The starting design was a 65-residue helical minibinder, modelled against a DUF4878 domain-containing protein from Pirellulaceae, possibly a single domain of it.

Target sequence: MWKIIGTLLSIGLGVAITYWEMVPQTHVPYDTWTMSEEEAYDVAEATLRYQFEQAEKIPQTKQKRWMVMTYGDLASAEFMTRFSDRKNLAIDYPENPKQAEQIALFVIERTKRIDDETMVVTASTVGADPKAVGPTLDDFVVVLTNGKWEVDPTRAVEP

Starting binder sequence: SVEEFLASIKNYDRDERIILKGRIAAYIFAYLKKLANPDKLSPEELEQVKKLLEVAKRIIKELEQ

Modelled complex:
């Protein structure tokens, strides 16, 4: 079992590096020609709120501290004020492995606009799914409904 | 190879670096979590995780230049 787990993590990093080099695509976190900074962080917030709702249903994850990264960096203090009602948010990187074990990481990697009312957010988590060996990557369809961006979990992202 | 990859990312623009940095940071976090319970790893697995963590840190350093 442990040999398989170690191998999967090694393959994951190698696949991530290989995939990054092999796929011809625009590597921008969000395109300022198609959305404002405000919109990019509004949909990031919507995605995180959806992920937090799912994480609260998992006892092992609910009891951890939750750390957020957005678009390549630790989420700013200003962005994190959107979640000021939560007391379980980590504000600094873990200093050692034991601290890291007690943290679930939520990463917003990139956002792409599909149309005026639809965006796709690419996000990953670490330690939020107790059965996952490494990072879990997902795409979320985020829809503008009555002036508010919300995840639509019933829609799948198609190439 | 890692060395070829490190060389290739020297030419990445700021936006490309931001996206890759986020993805590599998730792996750094995953490796740190594995090291929290080293007794659950064989000596070979422990050494491999340590090496991969150092590779990931090298990638982050290159991305921040």
């Amino acid at each position: 079992m442990w040999k398989i787990i170690g191998t999967l993590l090694s393959i994951g990093l190698g696949v991530a590096i290989t995939y990054w080099e092999m796929v011809p695509q625009t590597h921008v976190p969000y395109d300022t020609w198609t959305m404002s900074e405000e919109e990019a962080y509004d949909v990031a917030e919507a995605t995180l709120r959806y992920q937090f709702e799912q994480a609260e249903k998992i006892p092992q994850t609910k009891q951890k501290r939750w750390m957020v990264m957005t678009y390549g960096d630790l989420a700013s203090a200003e962005f994190m004020t959107r979640f000021s009602d939560r007391k379980n948010l980590a504000i600094d990187y873990p200093e050692n492995p034991k601290q890291a074990e007690q943290i679930a990481l939520f990463v917003i990697e990139r956002t792409k606009r599909i149309d005026d009312e639809t965006m796709v957010v690419t996000a990953s988590t670490v330690g939020a799914d107790p059965k996952a060996v490494g990072p879990t990557l997902d795409d979320f369809v985020v829809v503008l409904t009555n002036g508010k961006w919300e995840v639509d979990p019933t829609r799948a992202v198609e190439p | 190879s890692v060395e070829e990859f490190l060389a290739s990312i020297k030419n990445y623009d700021r936006d490309e670096r931001i996206i890759l940095k986020g993805r590599i940071a998730a792996y750094i976090f995953a490796y740190l979590k594995k090291l929290a319970n080293p007794d659950k790893l064989s000596p070979e697995e422990l050494e491999q995780v340590k090496k991969l963590l150092e590779v990931a840190k090298r990638i982050i350093k290159e991305l921040e230049q």

The binder's second helix made most of the contacts. Its early turns lay against the target's Trp20 and the loop from His27 to Pro29, its middle rested on the target's strands and Pro135, and its far end reached the short target helix bearing Pro97, Ala100 and Glu101. The binder's first and third helices leaned on the long helix that begins the target.

All structures and changes in binding described here were computed, and none was measured. Each variant was built on the best design so far, called the baseline, and compared with it.

## Variant 1: L52Q

Leu52, in the binder's third helix, packed against the target's Ser10 and Leu13. Predicted affinity after L52Q was maintained, and the starting design remained the baseline. Gln52 still touched Leu13 but no longer Ser10, suggesting that this contact did not need a fully hydrophobic side chain.

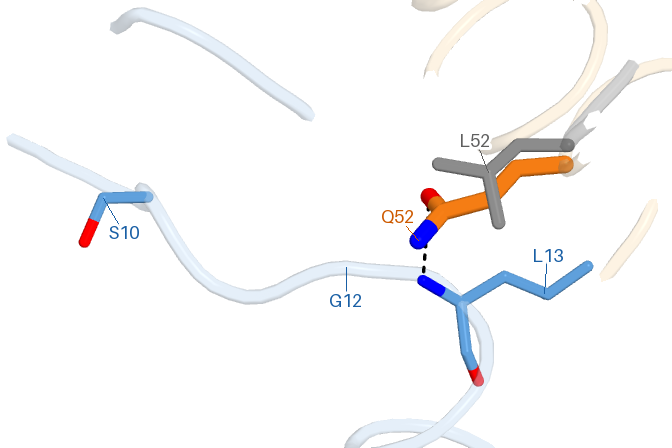
L52Q beside the target's Ser10, Gly12 and Leu13, with the old side chain gray, the new one orange and target residues blue. In every panel, a dashed line is a polar contact in that particular model; the discussion ignores those that don't recur across predictions.

## Variant 2: L32M+K33V

The binder's Leu32 packed on the target's Pro97 and Ala100. Its neighbor Lys33 touched the target's Ala100 and Val126 and hydrogen-bonded to the backbone of Ala100, Glu101 and Ile103, but lay near the like-charged Lys64.

The pair was classed as affinity-enhancing in the prediction and became the baseline. Met32 lay against the target's Pro94, Asn96 and Ala100, while Val33 kept only Ala100. Flexible methionine may have fitted better, or removing charge repulsion may have outweighed the lost hydrogen bonds; neither mutation was tried alone.

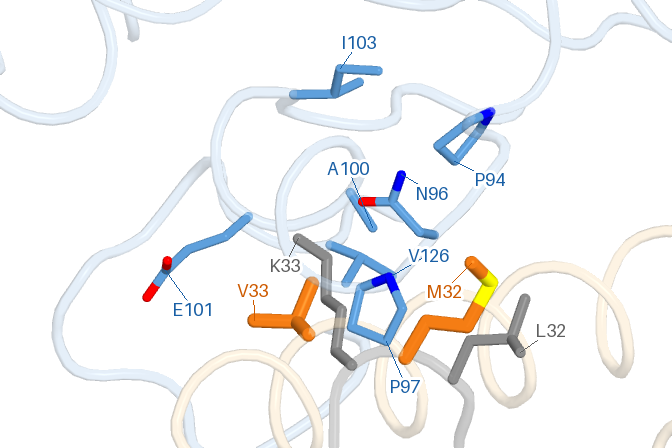
L32M+K33V with the target's Pro94, Asn96, Pro97, Ala100, Glu101, Ile103 and Val126.

## Variant 3: F5L+K21S+R23N

Phe5, in the binder's first helix, packed on the target's Ile17. In the second helix, Lys21 formed a salt bridge with the target's Asp73, and Arg23 formed one with Glu109 while touching Ala16 and Leu137.

Together the mutations greatly hindered predicted binding and were dropped. The model could not place the binder reliably. Short, neutral side chains cannot make those salt bridges, a plausible cause, though the smaller residue at position 5 may also have contributed.

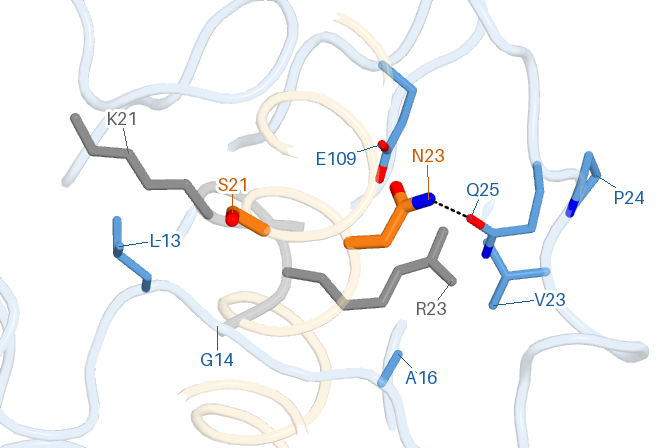
K21S and R23N, with target residues including Leu13, Ala16, Gln25 and Glu109.

## Variant 4: I18K

Ile18, early in the binder's second helix, packed on the target's Pro29 and Tyr71. With I18K, computed affinity was retained, and the baseline stood. Lys18 gave up Tyr71 but still touched Pro29, probably because the carbon stem of lysine can supply some hydrophobic packing.

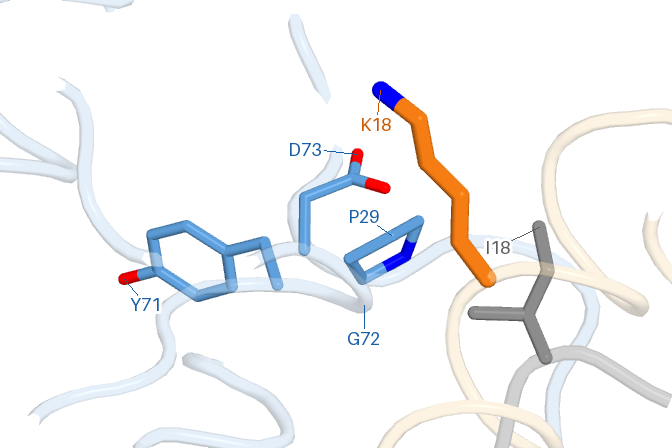
I18K near the target's Pro29, Tyr71, Gly72 and Asp73.

## Variant 5: A36S

Ala36, at the end of the binder's second helix, sat against the target's Pro97, Lys98 and Glu101, with a backbone hydrogen bond to Lys98. Predicted affinity decreased following A36S, which was discarded. Ser36 kept Pro97 and Glu101 but lost both interactions with Lys98. This close fit seemed to suit a methyl group better than a polar side chain.

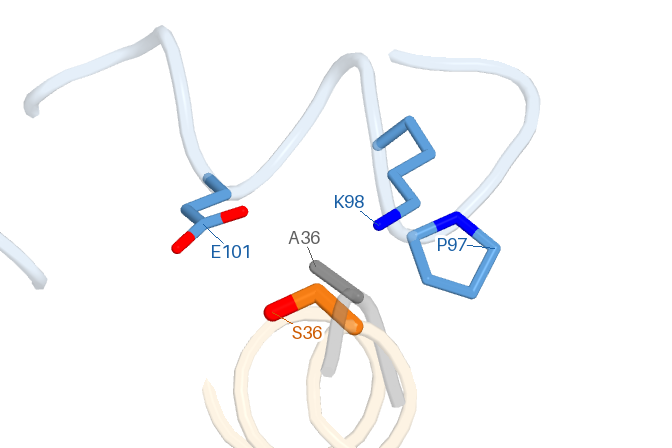
A36S against the target's Pro97, Lys98 and Glu101.

## Variant 6: K51Y

Lys51, in the binder's third helix, had no persistent contact with the target. The prediction classed K51Y as affinity-neutral, and it was not kept. Tyr51 found no lasting partner either, so its ring apparently had nothing to add.

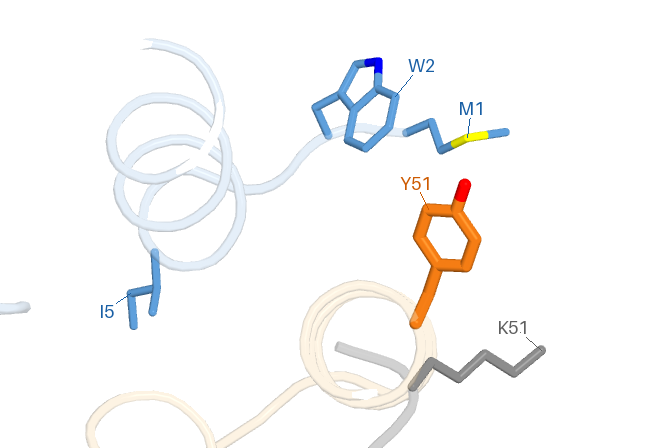
K51Y with the target's Met1, Trp2 and Ile5.

## Variant 7: K21R+Y27K

The binder's Lys21 paired with the target's Asp73, and Tyr27 packed on the target's Pro135. This combination severely hindered modelled binding and was set aside. No dependable binding arrangement emerged. Arginine preserves the positive charge, so replacing an aromatic ring with lysine looks the harsher change, but the two effects could not be separated.

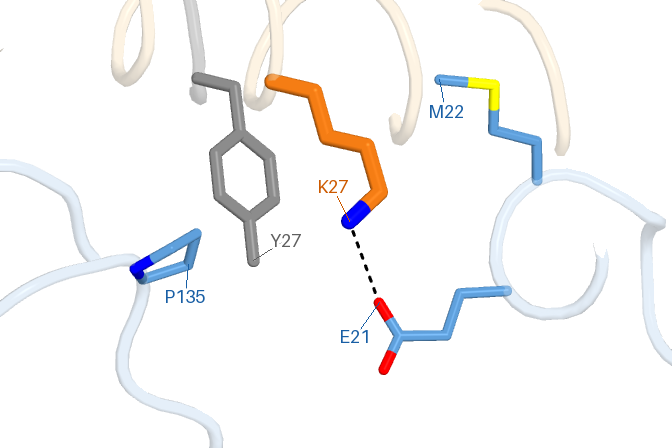
Y27K with the target's Glu21, Met22 and Pro135.

## Variant 8: A26W

Ala26, midway along the binder's second helix, rested on the target's Pro135. Predicted affinity was sharply diminished by A26W, leaving the baseline unchanged. The model gave no trustworthy complex, most likely because the helix lay too close to the target to accommodate an indole ring.

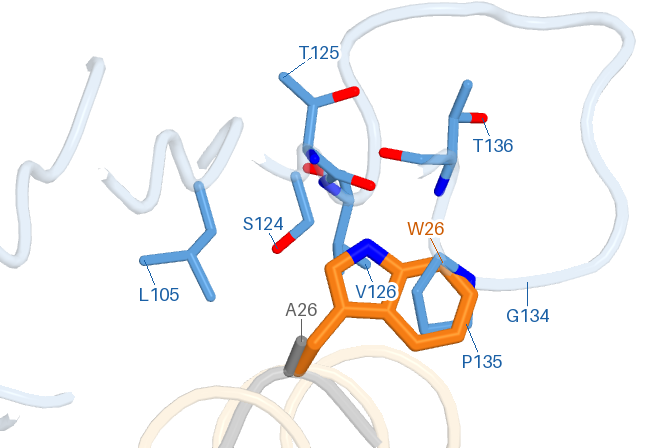
A26W laid onto the earlier design's pose, among target residues including Leu105, Ser124, Val126 and Pro135.

## Variant 9: I18K+I19L+N37H

The binder's Ile18 packed on the target's Pro29 and Tyr71, and Ile19 on Trp20, Val28 and Pro29. Asn37, in the loop after the binder's second helix, hydrogen-bonded to the target's Lys98 and Glu101.

Predicted affinity increased greatly, and all three mutations entered the baseline. Leu19 lay against the target's Trp20, His27 and Arg110, while Lys18 only grazed Pro29 and the loop from Tyr71 to Asp73. His37 both packed on and hydrogen-bonded to the target's Glu101, and the binder's Lys21 gained a hydrogen bond to the target's Gly72 backbone. Since I18K alone had changed little, the gain probably required at least one of the other mutations.

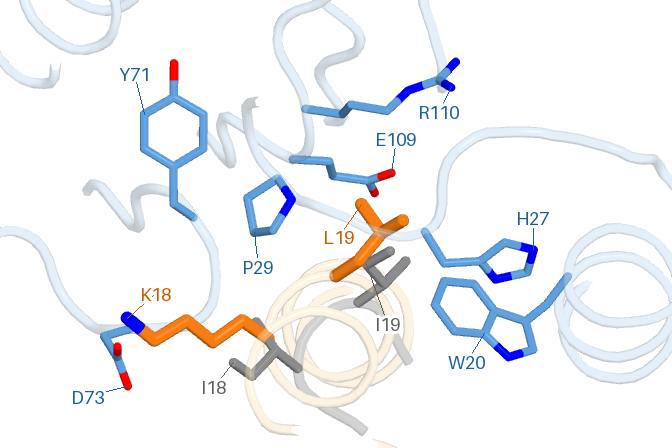
I18K and I19L with target residues including Trp20, His27, Pro29, Asp73 and Arg110.

## Variant 10: L19Y

The binder's Leu19 sat among the target's Trp20, His27 and Arg110. L19Y was computed to be affinity-reducing and was not adopted. Tyr19 kept those partners and added Val28, Pro29 and Glu109. Touching more of the target did not mean fitting it better, and the ring may have crowded the site.

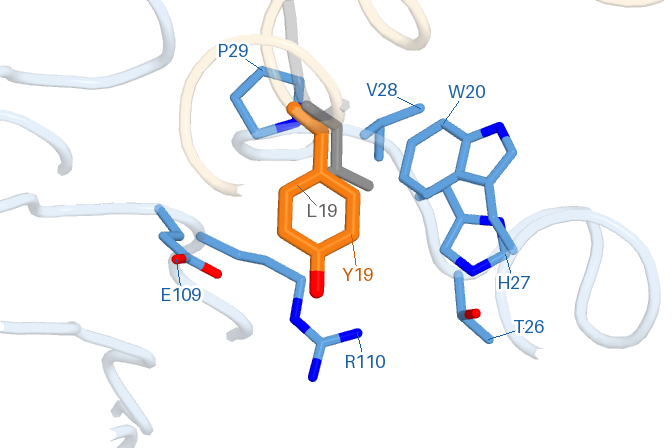
L19Y with target residues including Trp20, His27, Val28, Pro29, Glu109 and Arg110.

## Variant 11: L19I

This mutation returned the binder's Leu19, which touched the target's Trp20, His27 and Arg110, to isoleucine. It strongly hindered predicted binding, so leucine stayed. Ile19 kept Trp20 and His27 but met Val28 and Pro29 in place of Arg110.

This reversal isolated I19L as an important part of the gain in variant 9. The two residues are the same size and branch at different carbons, so shape was the likely cause. Reaching Arg110 could not be the whole explanation, because tyrosine had reached it too.

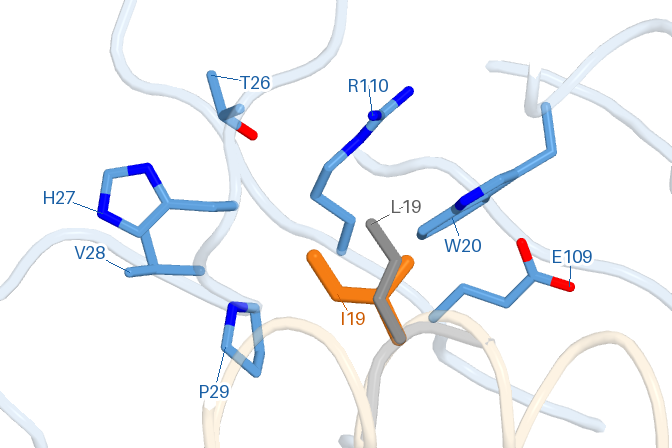
L19I with target residues including Trp20, His27, Val28, Pro29 and Arg110.

## Variant 12: K21Y+I28F

The binder's Lys21 packed on the target's Gly72, hydrogen-bonded to its backbone and paired with Asp73. Ile28, in the same helix, made no sustained target contact.

Modelled affinity was retained, and the baseline did not change. Tyr21 packed on the target's Met69 and Gly72 and hydrogen-bonded to Tyr93, while Phe28 remained out of steady contact. These new interactions may have compensated for the salt bridge, which was evidently not indispensable here.

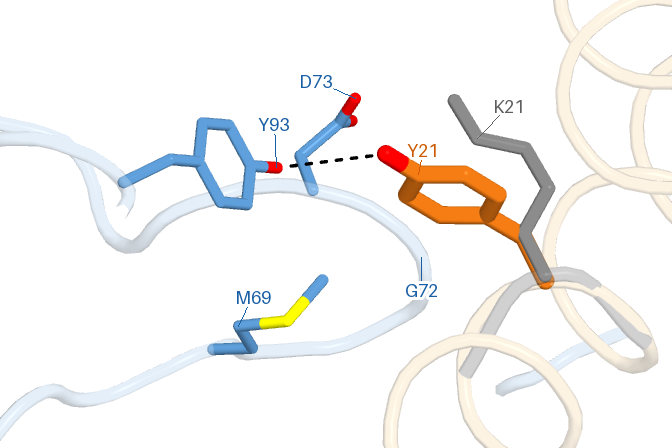
K21Y with the target's Met69, Gly72, Asp73 and Tyr93.

## Variant 13: A36D

The binder's Ala36 still nestled against the target's Pro97, Lys98 and Glu101. Predicted affinity fell steeply after A36D, which was rejected. Asp36 touched the same residues but lost the backbone hydrogen bond to Lys98 and brought a negative charge close to Glu101. Repulsion would explain why it fared even worse than serine had.

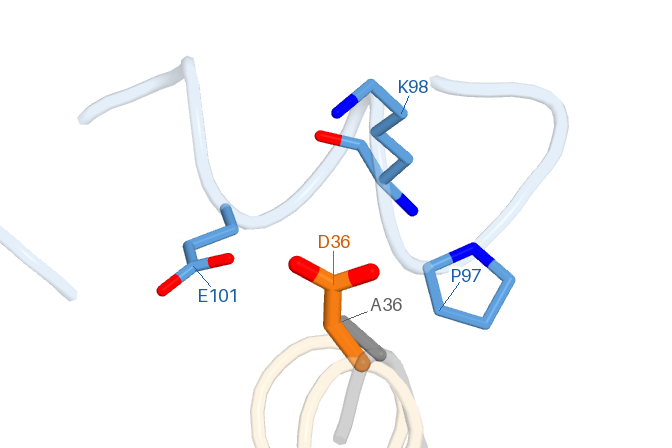
A36D against the target's Pro97, Lys98 and Glu101.

## Variant 14: K34M

Lys34, late in the binder's second helix, lay on the target's Ile5 and Leu9. K34M came out as affinity-neutral in the model and was not carried forward. Met34 touched the target's Val133 instead, apparently exchanging one modest hydrophobic contact for another.

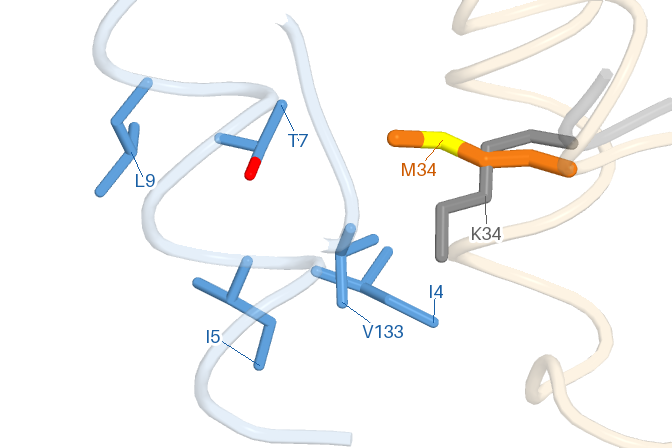
K34M with target residues including Ile5, Leu9 and Val133.

## Variant 15: K18I

The binder's Lys18 only brushed the target's Pro29, Tyr71, Gly72 and Asp73. Restoring isoleucine hindered predicted binding, so lysine was kept. Ile18 packed on Pro29 and Tyr71 again, but the binder's Lys21 lost its hydrogen bond to the target's Gly72 backbone.

The opposite swap had made little difference in variant 4. Lysine's value therefore seemed to depend on the mutations that arrived with it, which may have let it benefit from the acidic Asp73 nearby.

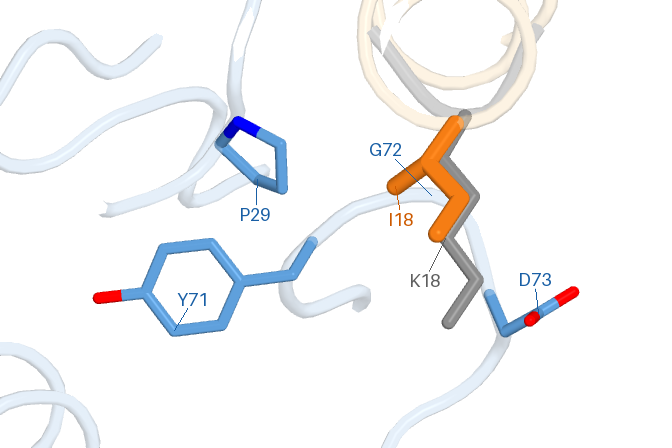
K18I near the target's Pro29, Tyr71, Gly72 and Asp73.

## Variant 16: K21P+I28F

The binder's Lys21 engaged the target's Gly72 and Asp73, while Ile28 had no regular partner on the target. Computed affinity was greatly diminished by this pair, and it was discarded.

The binder shifted: Pro21 touched the target's Trp20 and Gly72, and Phe28 met Leu9, Gly12 and Leu13. The binder's Phe5, Tyr12 and Asp15 lost their respective contacts with the target's Ile17, Trp20 and Val28. Because I28F had been tolerated alongside Tyr21, proline was the likelier cause. It lacks a backbone amide hydrogen and tends to distort helices.

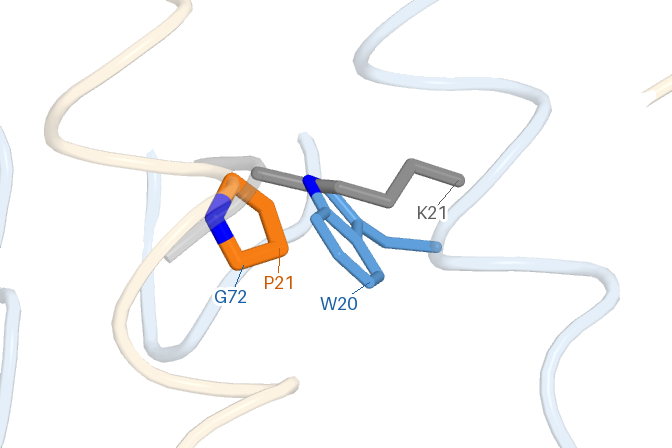
K21P with the target's Trp20 and Gly72, the old binder laid onto the new pose.

## Variant 17: G22S

Gly22, in the binder's second helix, made only glancing contact with the target's Gly72, Val107 and Glu109. Predicted affinity increased following G22S, which joined the baseline. Ser22 hydrogen-bonded to the Gly72 backbone and packed on Glu109. Its small side chain probably filled a gap while supplying a polar partner, and replacing glycine may also have steadied the helix.

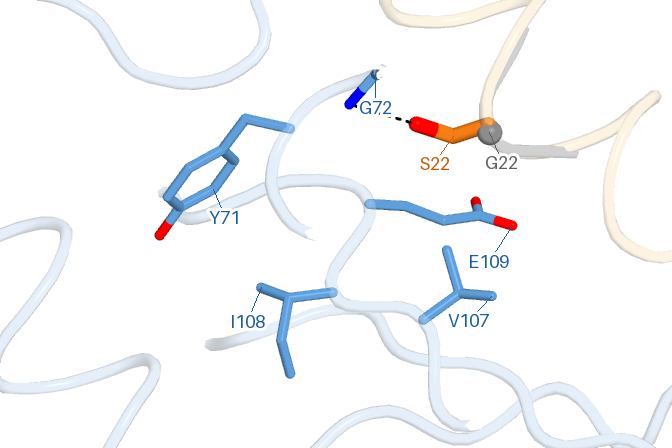
G22S with target residues including Tyr71, Gly72, Val107 and Glu109.

## The final design

The best design was variant 17, carrying I18K+I19L+G22S+L32M+K33V+N37H. It was predicted to bind far better than the starting design, with a confidently modelled interface.

Final binder sequence: SVEEFLASIKNYDRDERKLLKSRIAAYIFAYMVKLAHPDKLSPEELEQVKKLLEVAKRIIKELEQ

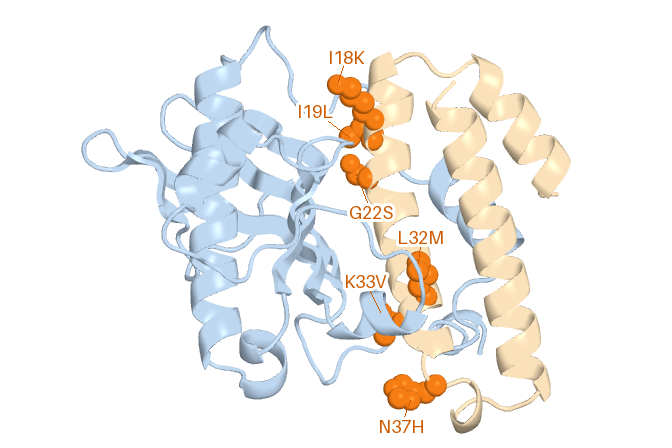
The whole final complex, with the target pale blue, the binder pale orange and the side chains that differ from the start as orange spheres.

## What this target wants from a binder

The predictions favored an unbroken second helix with closely fitted side chains. Near its start, they preferred leucine at binder position 19, by the target's His27 and Arg110, over isoleucine or tyrosine. They also favored serine at 22, bonded to the target's Gly72 backbone. Positive residues suited the acidic surface nearby: in the final model, the binder's Lys18 and Lys21 paired with the target's Asp73, and Arg23 with Glu109. Tyrosine was a tolerated alternative at 21, in combination with I28F.

Mid-helix, the favored designs kept the binder's small Ala26 and aromatic Tyr27 against the target's Pro135. The binder's Phe29, never varied, packed among the target's Pro94, Ala100, Ile103, Leu105 and Val126. At the far end, the predictions favored Met32 with Val33 by the target's Ala100, and alanine at 36. The binder's His37 met the target's Glu101, although its own contribution was never isolated.

The predictions argued against great bulk at binder position 26, a polar or especially an acidic residue at 36, and probably proline within the helix. Combinations that removed both salt bridges at 21 and 23, or the ring at 27, also fared badly. The mutations tried at 34, 51 and 52 made little predicted difference.